Designing a nanobody against phenylalanine-4-hydroxylase

The surface covered by this nanobody is a patchwork of loops, helices and short stretches of strand, with aromatic and aliphatic side chains lying among acidic ones. It belongs to phenylalanine-4-hydroxylase from the Bacteroidota/Chlorobiota group.

Target sequence: MKQQYDKYTADDQEVWRILFNRQIKKMPGAATDEYLAGMKRIKFTAERIPDFDEVNQILKDISGWQLYVVPGLLPNKEFFELMKNRNFCATTWLRKKSQLDYLEEPDMFHDVFGHVPLLTNTDLCNFLVGLSQIALKYIENELAIELVARLYWYTVEFGLIRDKNKLRIYGAGILSSAGETEYSLKSDVPLRIPYNVKEIIRTPYIKDKFQSQYFVIDSFEQLFNSVADIDTCIAEEIKNSLITQ

Starting nanobody: EVQLVESGGGVVQPGGSLRLSCAASGFTFEDSTMYWYRQAAGIERELIASISGDGYPYYADSVKGRFTISRDNSENTMYLQMNSLRAEDTGLYYCVKPKGPGRFYFFGGGQLHWGQGTLVTVSS

Predicted structure:
Amino acid sequence: MKQQYDKYTADDQEVWRILFNRQIKKMPGAATDEYLAGMKRIKFTAERIPDFDEVNQILKDISGWQLYVVPGLLPNKEFFELMKNRNFCATTWLRKKSQLDYLEEPDMFHDVFGHVPLLTNTDLCNFLVGLSQIALKYIENELAIELVARLYWYTVEFGLIRDKNKLRIYGAGILSSAGETEYSLKSDVPLRIPYNVKEIIRTPYIKDKFQSQYFVIDSFEQLFNSVADIDTCIAEEIKNSLITQ
Amino acid sequence: EVQLVESGGGVVQPGGSLRLSCAASGFTFEDSTMYWYRQAAGIERELIASISGDGYPYYADSVKGRFTISRDNSENTMYLQMNSLRAEDTGLYYCVKPKGPGRFYFFGGGQLHWGQGTLVTVSS
């Protein structure tokens, strides 16, 4: 599938401009430095919806990744095979003006504004590949895929990072969210728990609310280096589930 | 509780047309992307079309130009207009919705609500 860029209306361009301007002004002091550096390299602007062909030329040169247009949810095997091969799944549709503050499904703003700048970071990219390889190894095991989903949720979508005693955001669901950007860093309601693979795989997530807890990495190097632990922990959980049957 | 009920399946000759419907309840229909999947005998389920809450459609290459997805948010109903039907379009057609808000594009993190399916048979 391809982005049909010429089908974006003037209203679509206005929605992008509003979303971009609201979120980009929050990013200094909130987003991790790696996100900010990636944003400078990709050079998104408020003035136009990004053209995926242009983004892919830049992104491919930096990290070998590209946006891969999908209609929505994919079968698990197809999704993880794409991600293993450095294809980041994205839709091309943009939310309506009535949805500026809340959206149930990921749209292209979430996919592009939230994820693309960090696809310039080598350690995050290698984490995505490693997690995808683990998912493919256990693709027929429903428990394993649920545990992969928890890891993806609490890192790629809702992860926080502590860099030199400063709490910052790298989770795309937080970076693209009108309300959760500030909440994740400043609210007293959620717990902020050190990144730990065993803790994450035992922590279900709640999709329809701001998160009650966030997991905090010390670096993207720590995140990538945890892939070996993830493989081990998932294998143990599969084995334990067979024993307790 | 989420309910998805498909209708409109039947037997049709090659080149013919059918219109499938999915009546939905138990959630805010206009806020959810809706999906059509199909399954031929002995083959894995295939995503063929989707439509966002505000009516933005997507099609698999195998059906693009022949099938049209639409929705009527006032009636909580999704449609699939199938034209120029071929033998390979034979299968069970499912109306599908994600369970809760999704943040990624695979099933493990967000299970799906499936309808029972409606059978489409294309034969002469």

All structures and outcomes here are computed, and none comes from an experiment. Each trial alters the parent sequence, meaning the best design so far, and is compared with it. The starting nanobody cannot be placed reliably on the target.

1. What follows from changing P to S at position 101, in CDR3? Prediction: The substitution is tolerated, with about the same standing as the parent sequence. Serine frees the backbone from proline's ring, but neither version has a dependable pose to interpret. Proline stays.

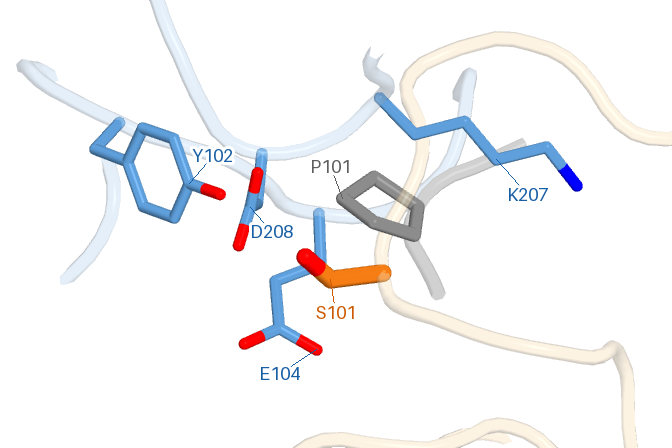
P to S at position 101, with the old side chain gray, the new one orange and target residues Y102, E104, K207 and D208 blue. Throughout, dashed lines are the polar contacts of just the one model drawn; the text goes by what most predictions agree on, which may be fewer bonds.

2. How does S to F at position 52, in CDR2, fare? Prediction: The two designs are about level by the score. Placement remains uncertain, so this says little about whether an aromatic ring fits here. Serine is retained.

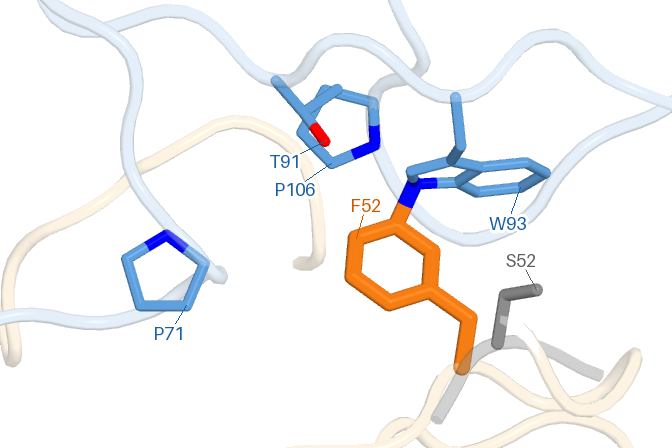
S to F at position 52, with target P71, T91, W93 and P106.

3. What is the effect of G to N at position 109, in CDR3? Prediction: It is expected to improve binding and is carried forward. A credible pose now emerges, in which asparagine only grazes target E142. So slight a contact hardly explains the gain; replacing a flexible glycine may instead steady the loop.

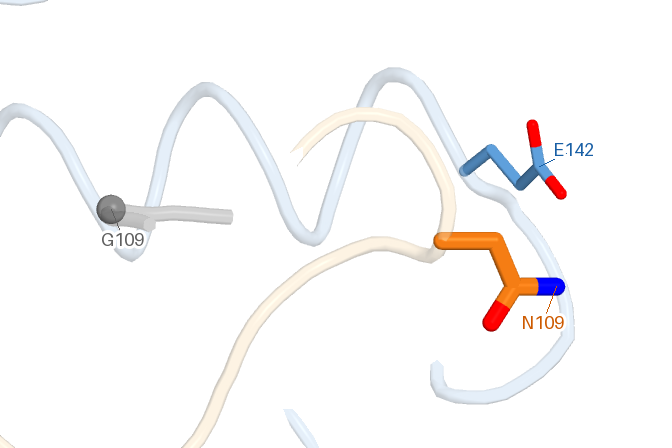
G to N at position 109, with target E142.

4. What comes of P to T at position 57, in CDR2? Prediction: The variant is superior by the score and becomes the parent sequence. Proline brushes target M1, whereas threonine has no lasting target contact. The contacts leave this gain unexplained.

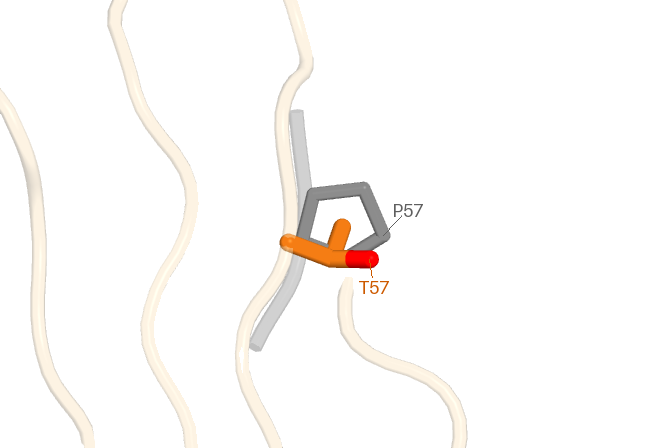
P to T at position 57, with no target residue near enough to draw.

5. How does CDR1 respond to F to R at position 27 with Y to H at position 35? Prediction: The pair is expected to impair binding severely and is discarded. In the parent sequence, F27 only skims target E104, while Y35 rests against target G72 and L73 and hydrogen bonds to the latter's backbone. Afterward, no reliable pose remains. Histidine may be too short to preserve that bond, although the arginine could also be responsible.

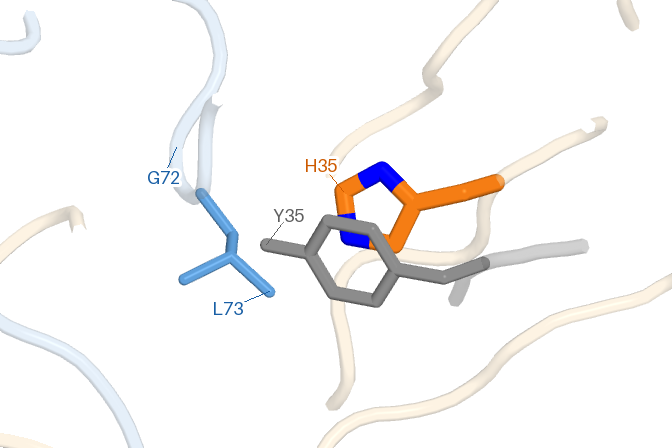
Y to H at position 35, with target G72 and L73.

6. What does P to G at position 101 do? Prediction: Modelled binding is essentially unchanged, and proline stays. Its packing against target E104, K207 and D208 gives way to a backbone-to-backbone hydrogen bond with E104, while binder Y105 gains contact with target T91. These changes may roughly cancel.

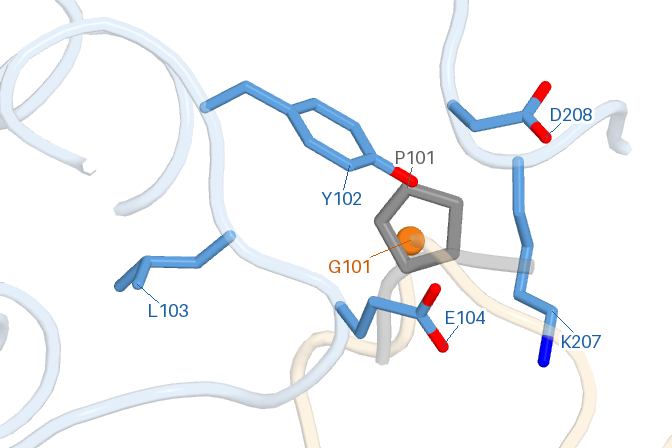
P to G at position 101, with target E104, K207 and D208.

7. What happens with D to N at position 31, in CDR1, and Y to D at position 105, in CDR3? Prediction: The pair is tolerated but brings no advantage, so it is not kept. Asparagine preserves a hydrogen bond to target Q99 and adds packing on target W93. Tyrosine nestles among target residues including F79, C89 and P106 and hydrogen bonds to D111, whereas aspartate merely grazes target L73. The pose shifts, and new CDR2 packing on target P71 and W93 may offset the loss.

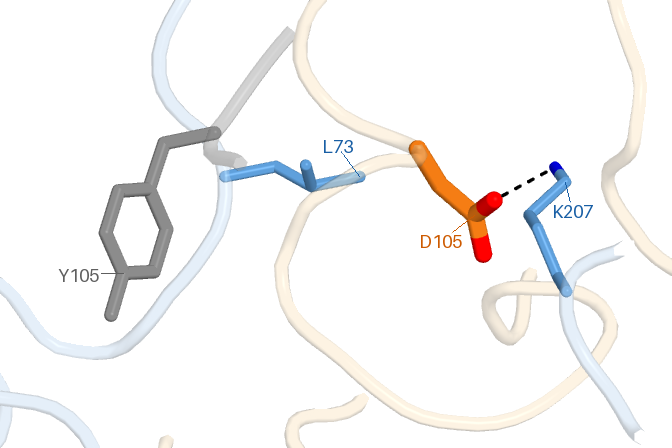
Y to D at position 105, with target L73 and K207.

8. How does F to I at position 107, in CDR3, compare? Prediction: The variant is computed to bind more tightly and is adopted. Isoleucine keeps the packing on target L73 and the hydrogen bond from its own backbone to target N76, but loses contact with target K207. A smaller, branched hydrophobe may fit more comfortably, though no new contact accounts for the gain.

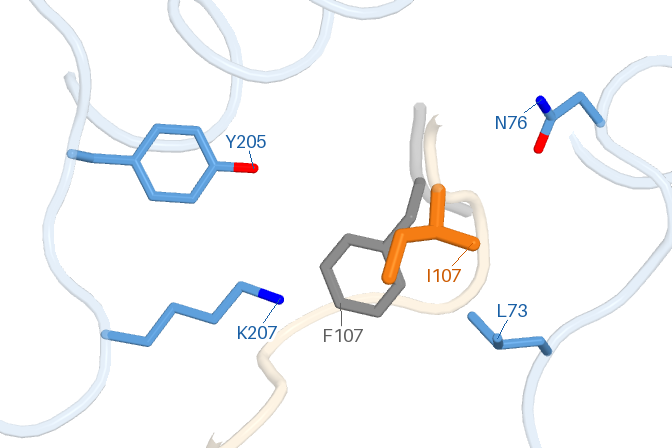
F to I at position 107, with target L73, N76, Y205 and K207.

9. What results from G to N at position 102 with F to L at position 104, both in CDR3? Prediction: Together they are advantageous, and both enter the parent sequence. Position 102 keeps its backbone hydrogen bond with target E104. Leucine still lies against target A149, Y152 and W153 but no longer meets the acidic E157, which may suit a nonpolar side chain. Binder Y105 and Q111 gain hydrogen bonds to target T91 and K207, respectively. Neither substitution can be credited alone.

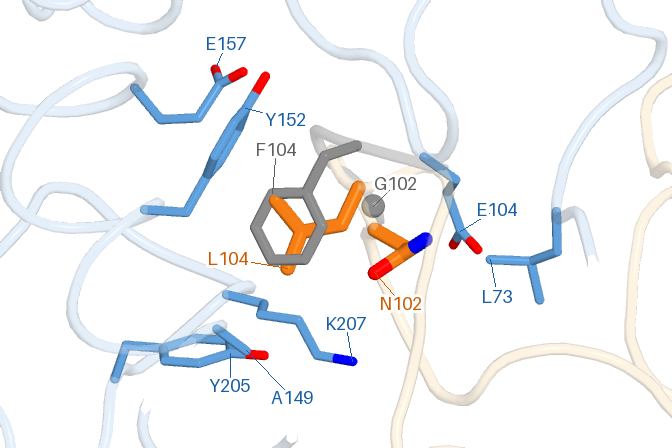
G to N at position 102 and F to L at position 104, with target E104, A149, Y152 and E157.

10. What about G to P at position 100 with R to Y at position 103, also in CDR3? Prediction: The pair is expected to improve binding and is kept. Proline packs against target E104, which glycine scarcely reaches. Tyrosine retains arginine's contacts with target W153 and F158, adds E105, P106, H110 and E157, and hydrogen bonds to the backbone of target L103. A stiffer loop and a better filled, partly aromatic pocket could both contribute.

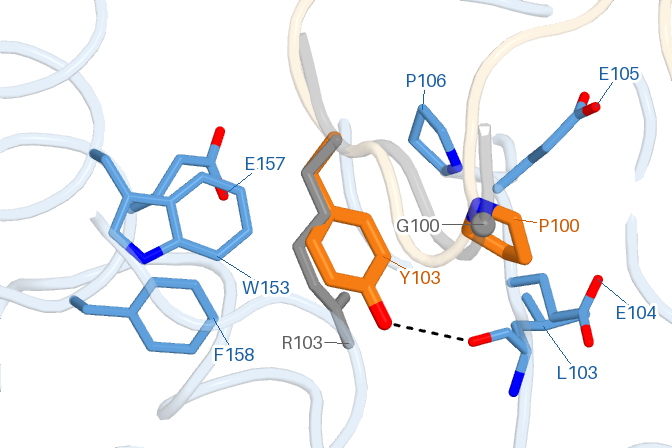
G to P at position 100 and R to Y at position 103, with target L103, E104, W153 and F158.

11. How does CDR2 take S to Y at position 52 with Y to Q at position 56? Prediction: The design is modelled to bind more weakly and is set aside. Position 52 exchanges target P71 for W93. Binder Y56 spans target M1, Q4, V69, P71 and T92 with packing and hydrogen bonds, while glutamine retains only M1. Losing that broad ring is a plausible cause, though it is not tested alone.

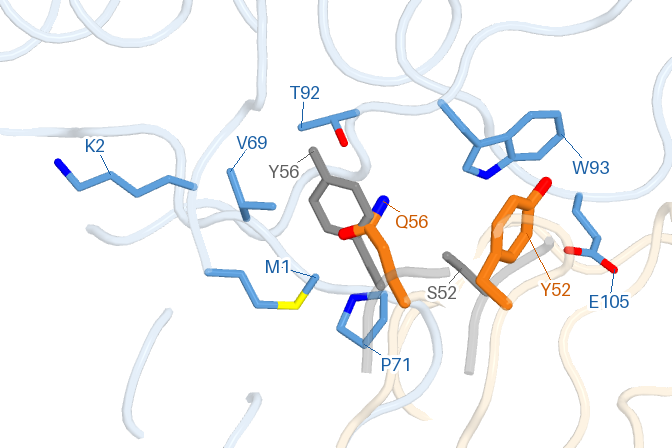
S to Y at position 52 and Y to Q at position 56, with target M1, V69, P71, T92 and W93.

12. What happens when S to F at position 52 accompanies Y to M at position 103? Prediction: The combination is strongly damaging, and the parent sequence stands. Phenylalanine keeps target P71 and adds W93. Methionine, lacking tyrosine's ring and hydroxyl, loses target E105, H110 and the bond to L103. Salt bridges from binder E30 and D31 to target K96 also disappear. Either substitution may be responsible, since the neutral result in trial 2 comes without a reliable pose.

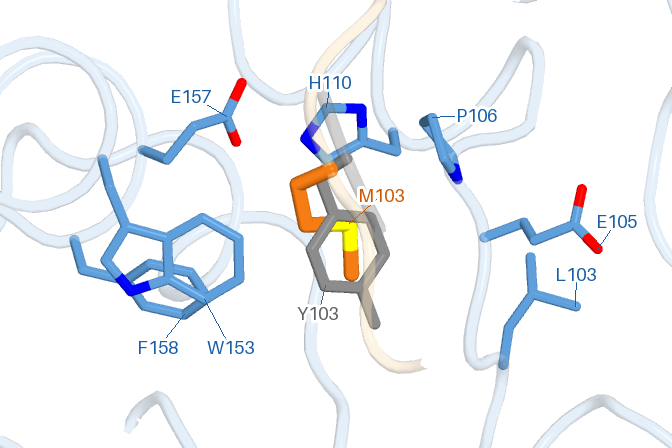
Y to M at position 103, with target L103, E105, H110 and W153.

13. What is the outcome of T to H at position 33, in CDR1, with L to V at position 104? Prediction: The variant is far inferior by the score and is dropped. Threonine hydrogen bonds to target E105 and the backbone of P71; the bulkier histidine bonds to target W93 instead and only packs on E105. Valine, shorter than leucine, holds target Y152 but loses A149 and W153. Both losses may matter.

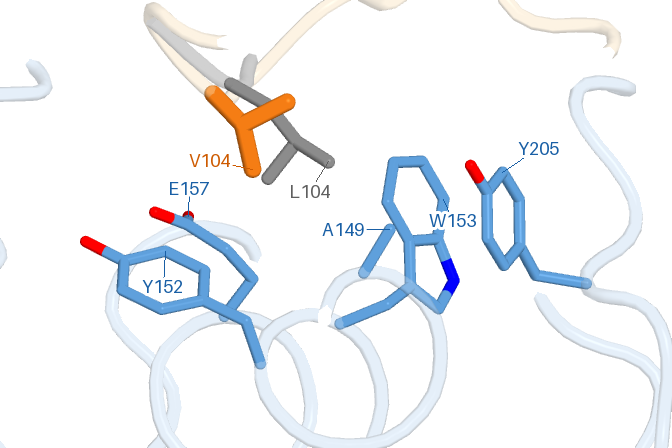
L to V at position 104, with target A149, Y152 and W153.

14. How does D to S at position 31 fare alongside P to G at position 101? Prediction: The pair is expected to tighten binding, and both are kept. Serine gives up the salt bridge to target K96, preserves the bond to Q99 and packs on W93. Glycine again trades packing for a backbone bond with target E104, which also gains a salt bridge from binder K97. Glycine alone is neutral in trial 6, so the benefit may come from serine, the pairing or the since-altered CDR3.

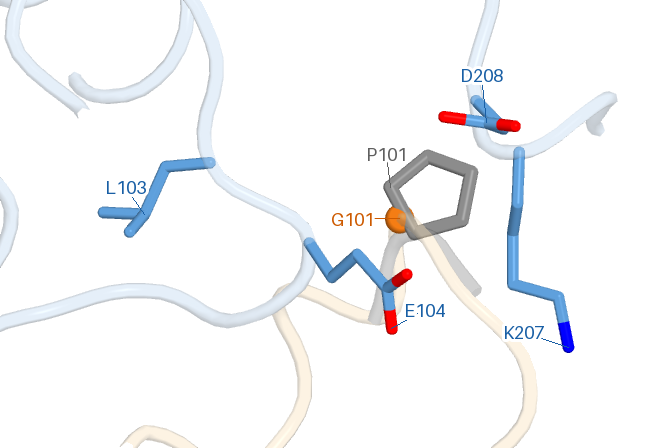
P to G at position 101, with target L103, E104, K207 and D208.

The design from trial 14 is the best overall, far superior to the start by the score and with a confidently modelled interface.

Final nanobody: EVQLVESGGGVVQPGGSLRLSCAASGFTFESSTMYWYRQAAGIERELIASISGDGYTYYADSVKGRFTISRDNSENTMYLQMNSLRAEDTGLYYCVKPKPGNYLYFIGNGQLHWGQGTLVTVSS

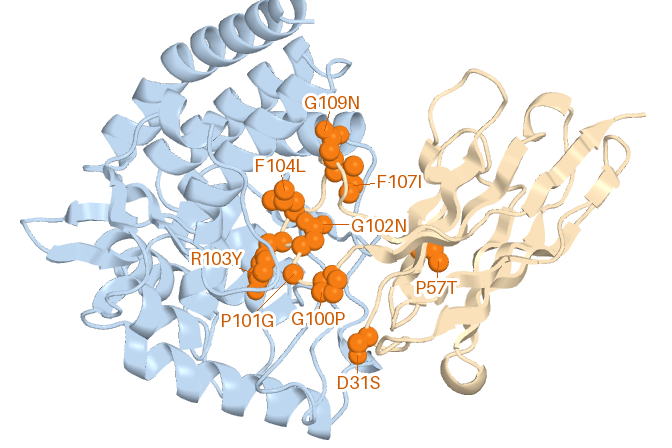
The final complex, with the target pale blue, the binder pale orange and side chains that differ from the start as orange spheres.

The predictions favor a binder whose CDR3 presents fitted hydrophobic side chains: tyrosine at 103 against target H110 and W153, leucine at 104 against target A149 and Y152, and isoleucine at 107 on target L73. Binder Y105 and F106 also pack widely, though Y105 is replaceable in one shifted pose. The favored loop includes P100, G101, N102 and N109, perhaps for its shape.

Outside CDR3, they favor binder T33 and Y35 for hydrogen bonds to the target backbone, a broad aromatic at 56, and small polar residues at 31, 52 and 57. The changes to avoid, each judged only from paired substitutions, are added bulk at 33 or 52, valine at 104, arginine at 27, and loss of tyrosine at 35, 56 or 103.